# Tuning a nanobody against a DUF1918 protein

The most distinctive residue of this site is a valine in one of the target's loops, which offers a binder both a greasy side chain and a backbone to hydrogen-bond with. The target is a DUF1918 domain-containing protein from Actinomycetes, and the binder is a nanobody. Every structure and every verdict on binding here is computed, not measured.

Target: MRVMTGAAAAPREWEDDVQAGPGGAMTDEVGVITGPLTLRTVEQEGDSVRFDVQYKDADEWYTLTGSPRPHHGDPDSLHRAALAAVRTGGGAQAPEGGGA

Starting nanobody: EVQLVESGGGLVQAGGSLRLFCAASGFTVSDYRTAWLRQAPGKRREWVADIFPDGTIYYADSVKDRFTISRDNAKNTVSLQMNSLKPEDTAIYFCARGRGTDPFGYLPPPSPFGYWGQGTQVTVSS

Predicted starting complex, target first:
């Protein structure tokens, strides 16, 4: 990994616990998971975020299906949208970025 | 004792079809989530399809409209019909069963699946 002097900052991460709603969250690795989860949103290059989910307190992270998503300059809103989607359940997938 | 045994794998030409079977013993298939997952060489295991006790079915986007999961309660089996096979479908296919507490309680397990078959190889040649 190469870091430009004085320009680069560590990617931001958001992490929150969330109770998955009925029908749970859809993951690429294991399909739907339910129950108490942890959602982690990680900034990536190209103005995108990756969404990871795990069973709360587990070691293994799964990829929320549809990840990554462009954030269009507002990755925090995507994290909140992902929390809301997982909370609703129904096989929740990565939310679309708020483009117009 | 809970056991899952996969069968039906083999070598097939691209565009062909195969049907995989998962024979279950030690539990009734209609009482538990049963899933198909696959692992290609050098890749992470990926979920393919599953069927829940209430009959709800989900498919991974990469197999939607080509694969069909079904459950035969009389034979206590779950099967996966795979049509329009592509070389990227080449993998070891595993049958897995849920831990059995998700519908009514959810102490978070380290994995959603508690039991696995040994796998059956599917190879799709171009």
């Amino acid at each position: 990994m190469r870091v430009m002097t004085g320009a680069a900052a560590a990617p931001r991460e958001w992490e929150d616990d969330v109770q998955a709603g009925p029908g749970g969250a859809m993951t690429d690795e294991v399909g739907v998971i339910t129950g108490p989860l942890t959602l982690r949103t990680v900034e990536q290059e190209g103005d995108s975020v990756r969404f990871d989910v795990q069973y709360k307190d587990a070691d293994e992270w799964y990829t929320l299906t549809g990840s990554p998503r462009p954030h269009h300059g507002d990755p925090d809103s995507l994290h909140r949208a992902a929390l809301a989607a997982v909370r609703t359940g129904g096989g929740a997938q990565a939310p679309e970025g708020g483009g117009a | 004792e809970v056991q899952l045994v996969e069968s039906g794998g083999g070598l097939v030409q691209a565009g062909g079809s195969l049907r995989l079977f998962c024979a279950a013993s030690g539990f009734t298939v209609s009482d538990y989530r049963t899933a198909w997952l696959r692992q290609a060489p050098g890749k992470r295991r990926e979920w393919v399809a599953d069927i829940f006790p209430d009959g709800t079915i989900y498919y991974a986007d990469s197999v939607k409209d080509r694969f069909t999961i079904s459950r035969d309660n009389a034979k206590n089996t779950v099967s996966l019909q795979m049509n329009s096979l592509k070389p990227e479908d080449t993998a070891i296919y595993f049958c897995a069963r849920g831990r059995g507490t998700d519908p009514f309680g959810y102490l978070p397990p380290p994995s959603p699946f508690g039991y696995w078959g040994q796998g059956t190889q599917v190879t799709v040649s171009s």

Numbering runs sequentially along each chain, not by an antibody scheme, and the valine is target V30. At the start, binder W47, P112 and F113 surround it, binder R33 hydrogen-bonds to the backbone of target V30 and V32, and binder R44 forms a salt bridge with target E29. Each step makes substitutions in the running best nanobody, and they carry forward only where stated.

## CDR3 beside target V30, Y55 and Y62

Step 1 is F113Y, at a CDR3 phenylalanine that rests against target V30. Relative to the starting design, the variant is predicted to bind better, and it becomes the running best. Y113 keeps the ring contact and adds a hydrogen bond to the V30 backbone. Tyrosine differs only by its hydroxyl, so that bond is the likely source of the gain.

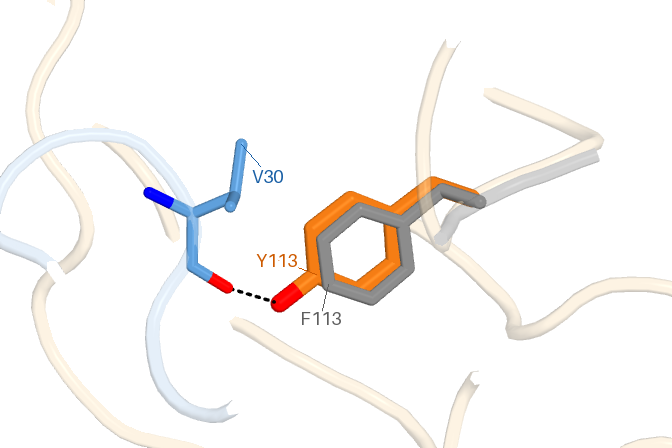
F113Y beside target V30, with the old side chain in gray, the new one in orange and the target in blue. In every panel, a dashed line is a polar contact in that particular model; the description keeps to bonds found in a majority of the models.

Step 2, S111G, removes the side chain of a CDR3 serine that only grazes target Y55 and Y62. Modelled binding suffers badly, and the nanobody can no longer be placed reliably on the target. Such faint contacts do not explain the loss. With prolines on both sides, this particular version of the loop may depend on the serine for its shape.

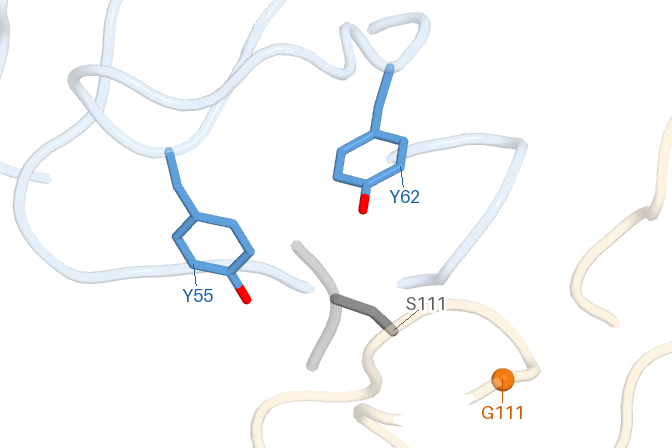
S111G near target Y55 and Y62, with the variant laid onto the earlier design's pose.

Step 3 combines G98A, S111N and Y113F in CDR3. G98 has no lasting target contact, S111 skims target Y55 and Y62, and Y113 holds target V30. This binder is expected to bind less avidly than the running best. A98 makes no steady contact either, N111 brushes only Y62, and F113 loses the backbone hydrogen bond. Undoing step 1 could account for the drop, though the other substitutions may contribute.

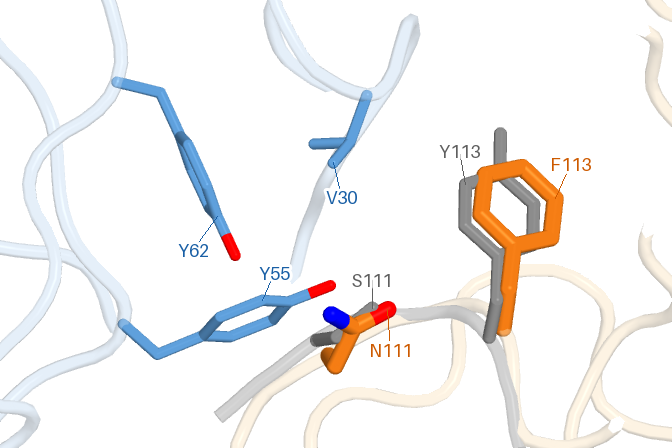
Y113F and S111N with target V30, Y55 and Y62.

Step 4 is S111D, putting a carboxylate where the serine lightly meets target Y55 and Y62. Under this substitution, predicted binding is worse. D111 has no steady contact with the target. The site is rich in acidic residues, including target D57, D59 and E60, so another negative charge may be unwelcome.

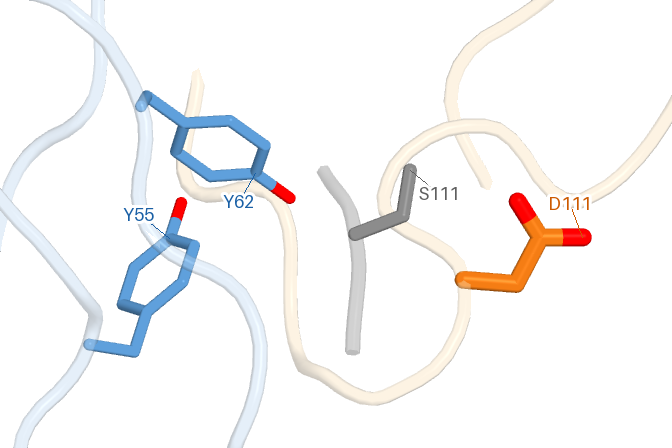
S111D beside target Y55 and Y62.

Step 5, P112I, replaces a CDR3 proline nestled against target V30, I33 and Y55. With isoleucine there, affinity is predicted to fall. I112 touches the same residues, and binder Y106 even gains a contact with target P36, so the contacts do not explain the result. Proline restrains the backbone in a way isoleucine cannot, which may matter as much as its nonpolar surface.

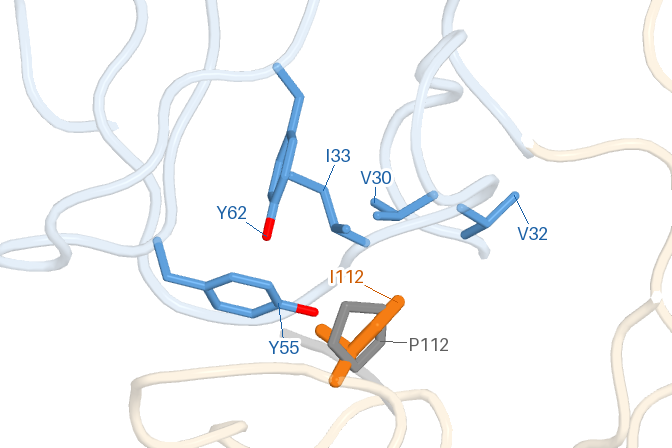
P112I among target V30, V32, I33, Y55 and Y62.

Step 6 is Y113W, enlarging the ring that lies on target V30 and bonds to its backbone. The prediction is a large setback, with no dependable binding pose. Phenylalanine and tyrosine both fit here, so the indole is probably too bulky, and it also lacks tyrosine's hydroxyl.

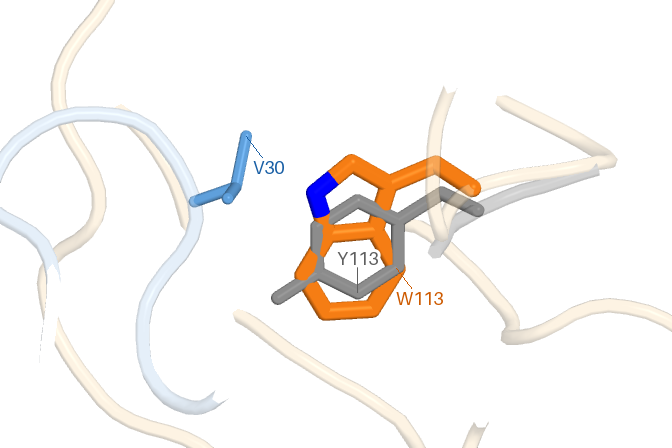
Y113W next to target V30.

## Across the three CDRs

Step 7 pairs Y58V in CDR2 with P109E in CDR3. Binder Y58 lies against target M26 and V32, and P109 against target A58. Relative to the running best, the pair is predicted to bind about the same, and it is not kept. V58 just reaches target M26, while E109 grazes target Y55. Both contacts thin out at no clear cost, suggesting that neither old side chain is essential, unless the two effects cancel.

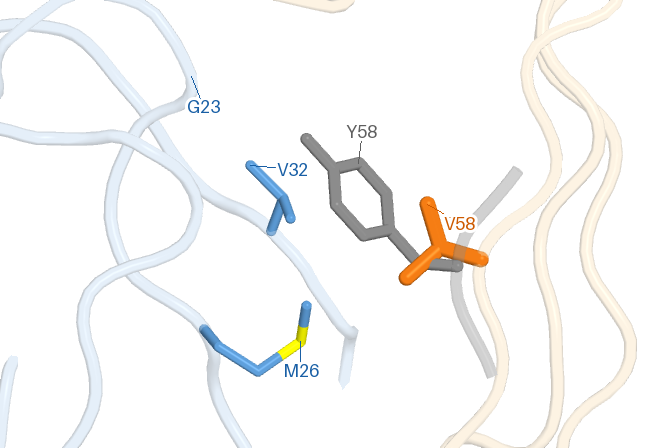
Y58V with target G23, M26 and V32.

Step 8, G105M, adds a long side chain to a CDR3 glycine that has no steady target contact in this design. Computed binding is essentially unaffected, and the glycine stays. M105 finds no lasting partner either, and a hydrophobic group earns little unless it is buried.

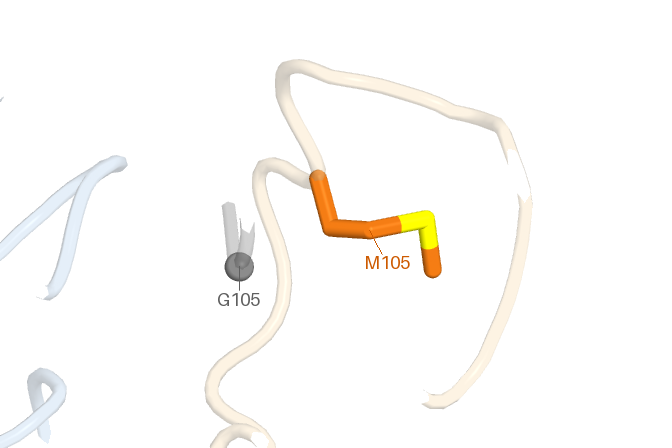
G105M, with the old binder laid onto the new pose and no target residue close enough to draw.

Step 9 makes R33Y in CDR1, plus Y106W and P112A in CDR3. R33 bonds to the backbone of target V30 and V32, Y106 has no steady contact at this point, and P112 sits against target V30, I33 and Y55. The resulting binder is expected to bind far less avidly than the running best. No convincing complex emerges. Losing arginine's hydrogen-bond donors and losing the proline ring are both plausible causes, but the three substitutions cannot be separated.

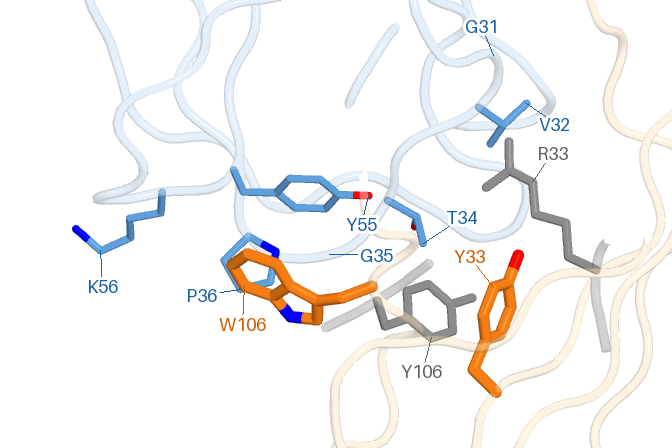
Y106W and R33Y with target G31, V32, T34, G35, P36, Y55 and K56.

Step 10 brings together T34M, P112A and Y113F. Binder T34, in CDR1, has no steady target contact, while P112 meets target V30, I33 and Y55, and Y113 grips V30. Under these substitutions, modelled binding is far worse, again without a trustworthy pose. Trimming two neighbours of V30 at once may undermine that patch, although the methionine could also disturb the nanobody itself.

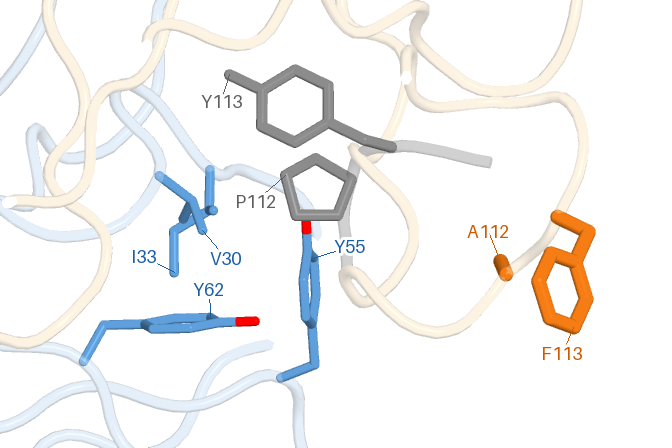
P112A and Y113F near target V30, I33, Y55 and Y62, with the variant laid onto the earlier design's pose.

## The CDR3 stretch facing target Y55 and A58

Step 11 changes CDR3 with G100T, P109S and P110G. G100 makes no lasting contact, P109 leans on target A58, and the backbone of P110 hydrogen-bonds to target Y62. With all three, affinity is predicted to rise, and this becomes the running best. T100 has no steady partner, S109 only brushes A58, and G110 keeps the bond to Y62. Elsewhere, binder F104 settles against target T34, and binder L107 against target Y55. Removing two prolines may free the loop to lay these hydrophobic residues on the target, though no single substitution can be credited.

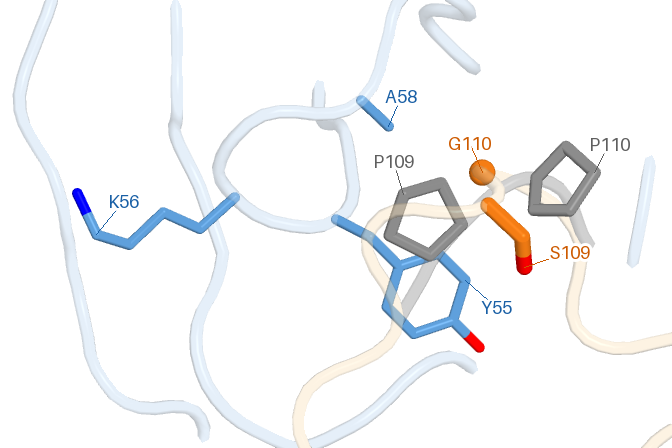
P110G and P109S with target Y55, K56 and A58.

Step 12 is R33I with S111F. The arginine bonds to the backbone of target V30 and V32, and the serine skims target Y55 and Y62. By the prediction, this is a major setback, and the binder has no reliable placement. An isoleucine side chain cannot donate hydrogen bonds, and phenylalanine may crowd the two tyrosines. This echoes step 9, but neither step changes R33 alone.

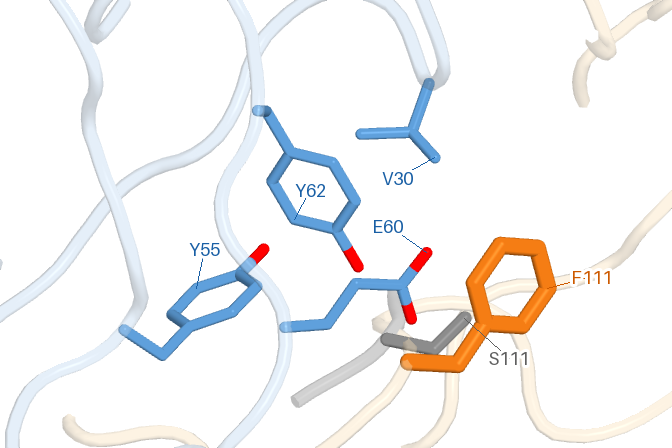
S111F among target V30, Y55, E60 and Y62.

Step 13 tries L107V, S109D and S111N. L107 rests on target Y55, while S109 makes light contact with target A58, and S111 with target Y55 and Y62. Relative to the running best, the variant is predicted to bind worse. V107 still meets Y55 and D109 still grazes A58, but N111 reaches only Y62. The contacts change little, leaving valine's smaller surface, the added negative charge and the larger residue at 111 as possible causes.

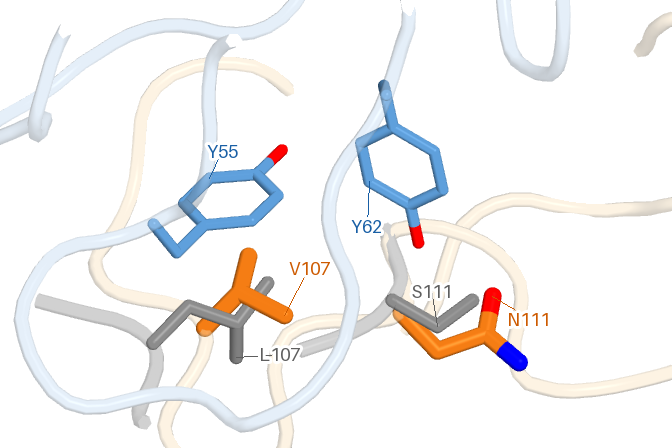
L107V and S111N beside target Y55 and Y62.

Step 14 applies S111N and Y113F, changing the serine beside target Y55 and Y62 and the tyrosine bonded to target V30. Predicted binding suffers. N111 now hydrogen-bonds to target E60 and Y62, while F113 stays against V30 without the backbone bond. New polar contacts must compete with water, and these apparently do not repay what is lost.

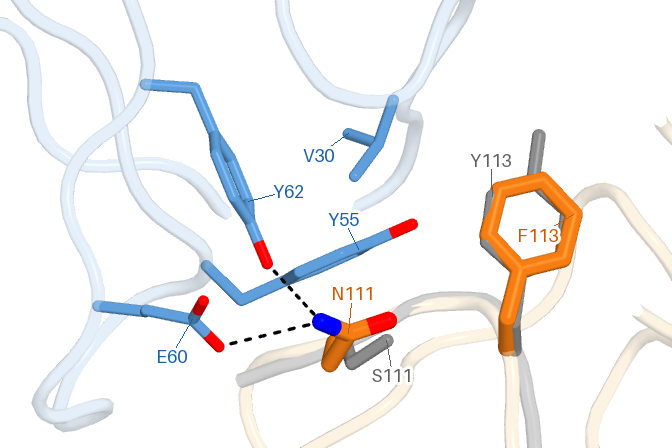
S111N and Y113F with target V30, Y55, E60 and Y62.

Step 15 is S109P with G110P, restoring prolines where S109 brushes target A58 and the G110 backbone bonds to target Y62. This binder is expected to bind much less avidly than the running best. P109 has no steady contact, P110 only grazes Y62, and binder F104 loses its packing against target T34. Because T100 remains, this points to the pair at 109 and 110 as important to the gain in step 11, probably through loop shape.

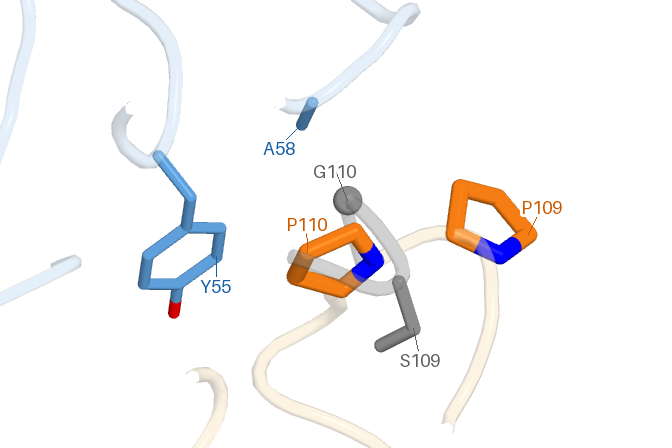
G110P and S109P near target Y55 and A58.

## CDR3 along target T34, Y55 and K56

Step 16 combines L107F and S111G. The leucine lies on target Y55, and the serine sits at the edge of target Y55 and Y62. Under this pair, computed binding is better, and both substitutions join the running best. F107 and G111 keep those same contacts. Binder Y106 gains contact with target Y55 and binder P108 with target A58, while G110 gives up its bond to Y62.

Aromatic rings gathering around Y55 may explain the gain, but neither substitution is isolated here. S111G alone is a large predicted loss in step 2, so its effect seems to depend on its neighbours, which now include F107 and two fewer prolines.

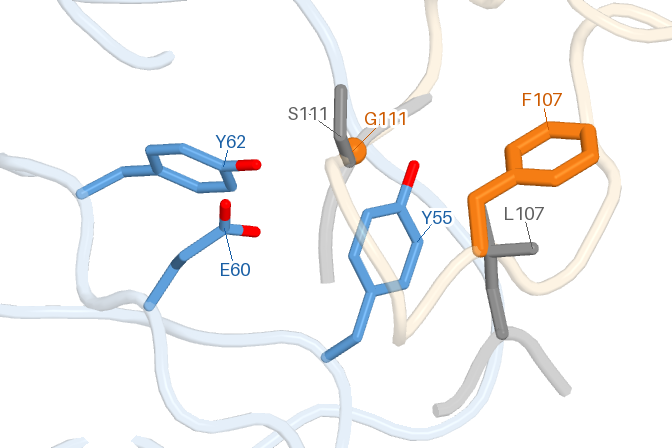
L107F and S111G with target Y55, E60 and Y62.

Step 17 makes G105S, P108L and P112A. In the running best, the G105 backbone bonds to target T34, P108 lies against target A58, and P112 against target V30. Should the binder carry all three, its affinity is predicted to fall sharply. L108 touches target D57 and A58 and forms a backbone bond with target D59, A112 stays on V30, and binder F104 picks up target V32. However, S105 and F104 both lose their backbone bonds to T34, and binder Y106 loses target P36 and its bond to the backbone of target K56. The loop seems to shift, trading valuable contacts for poorer ones.

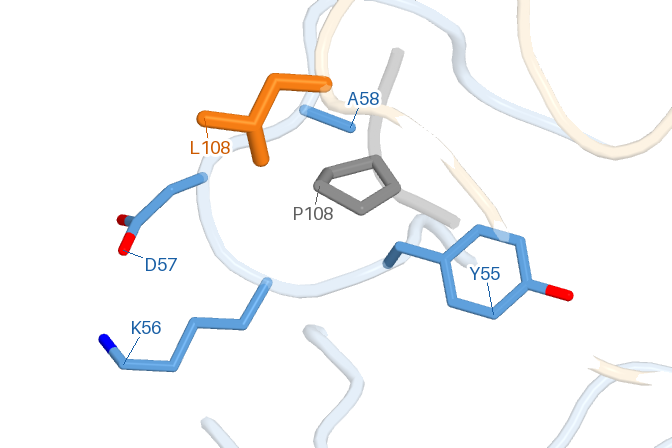
P108L beside target Y55, K56, D57 and A58.

Step 18 is T34M, F107V and G111D. Binder T34 has no steady contact, F107 rests on target Y55, and G111 skims target Y55 and Y62. The set is predicted to be a large setback. The new residues keep the same contact pattern, but binder Y106 loses both its packing and its hydrogen bond at target K56, and binder P108 leaves target A58. A smaller residue at 107 or a charge at 111 could unseat the loop, and a role for M34 cannot be excluded.

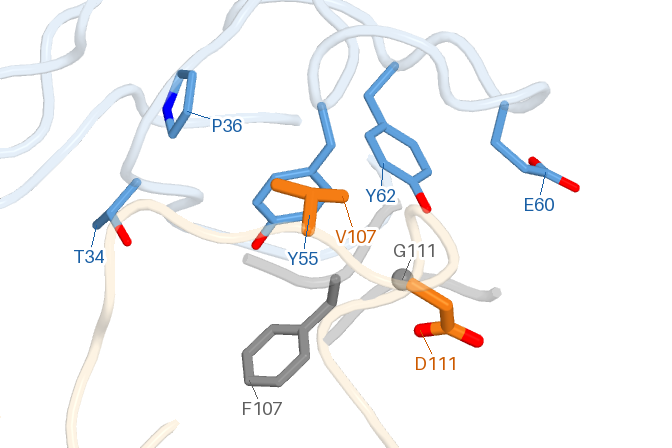
F107V and G111D with target T34, P36, Y55, E60 and Y62.

## The whole interface

The best design overall comes from step 16 and carries G100T, L107F, P109S, P110G, S111G and F113Y. It is predicted to bind far better than the starting nanobody, and its interface is modelled with confidence.

Final nanobody: EVQLVESGGGLVQAGGSLRLFCAASGFTVSDYRTAWLRQAPGKRREWVADIFPDGTIYYADSVKDRFTISRDNAKNTVSLQMNSLKPEDTAIYFCARGRTTDPFGYFPSGGPYGYWGQGTQVTVSS

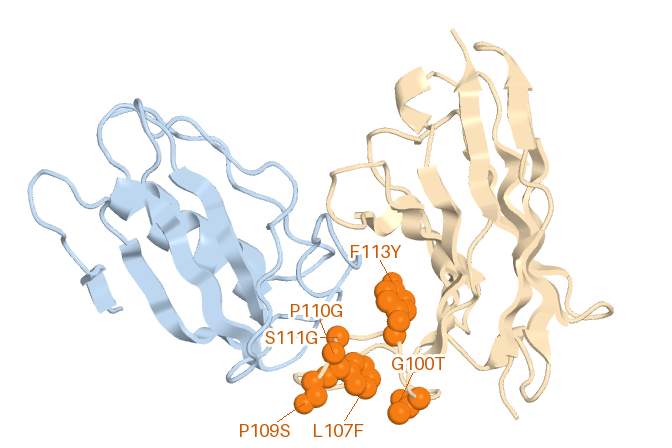
The whole final complex, with the target in pale blue, the binder in pale orange and the side chains that differ from the start as orange spheres.

The predictions favor a binder that covers target V30 and hydrogen-bonds to the backbone around it. That means tyrosine at binder 113, proline at 112 and probably arginine at 33. In the binder's framework, W47 covers target M26, V30 and G31, and R44 pairs with target E29, though no step tests either.

They also favor a CDR3 that drapes over target Y55, with aromatic rings at binder 106 and 107, P108 against target A58, and the backbone of F104 and G105 bonded to target T34. Small, uncharged, flexible residues at 109 to 111 appear to allow this arrangement, with glycine at 111 favored only in the remodelled loop.

The clearest things to avoid are tryptophan at binder 113, isoleucine at 112, aspartate at 111 and a return to paired prolines at 109 and 110. Replacing R33, or using alanine at 112, valine at 107, or asparagine or phenylalanine at 111, is also disfavored, though only on the evidence of combined substitutions.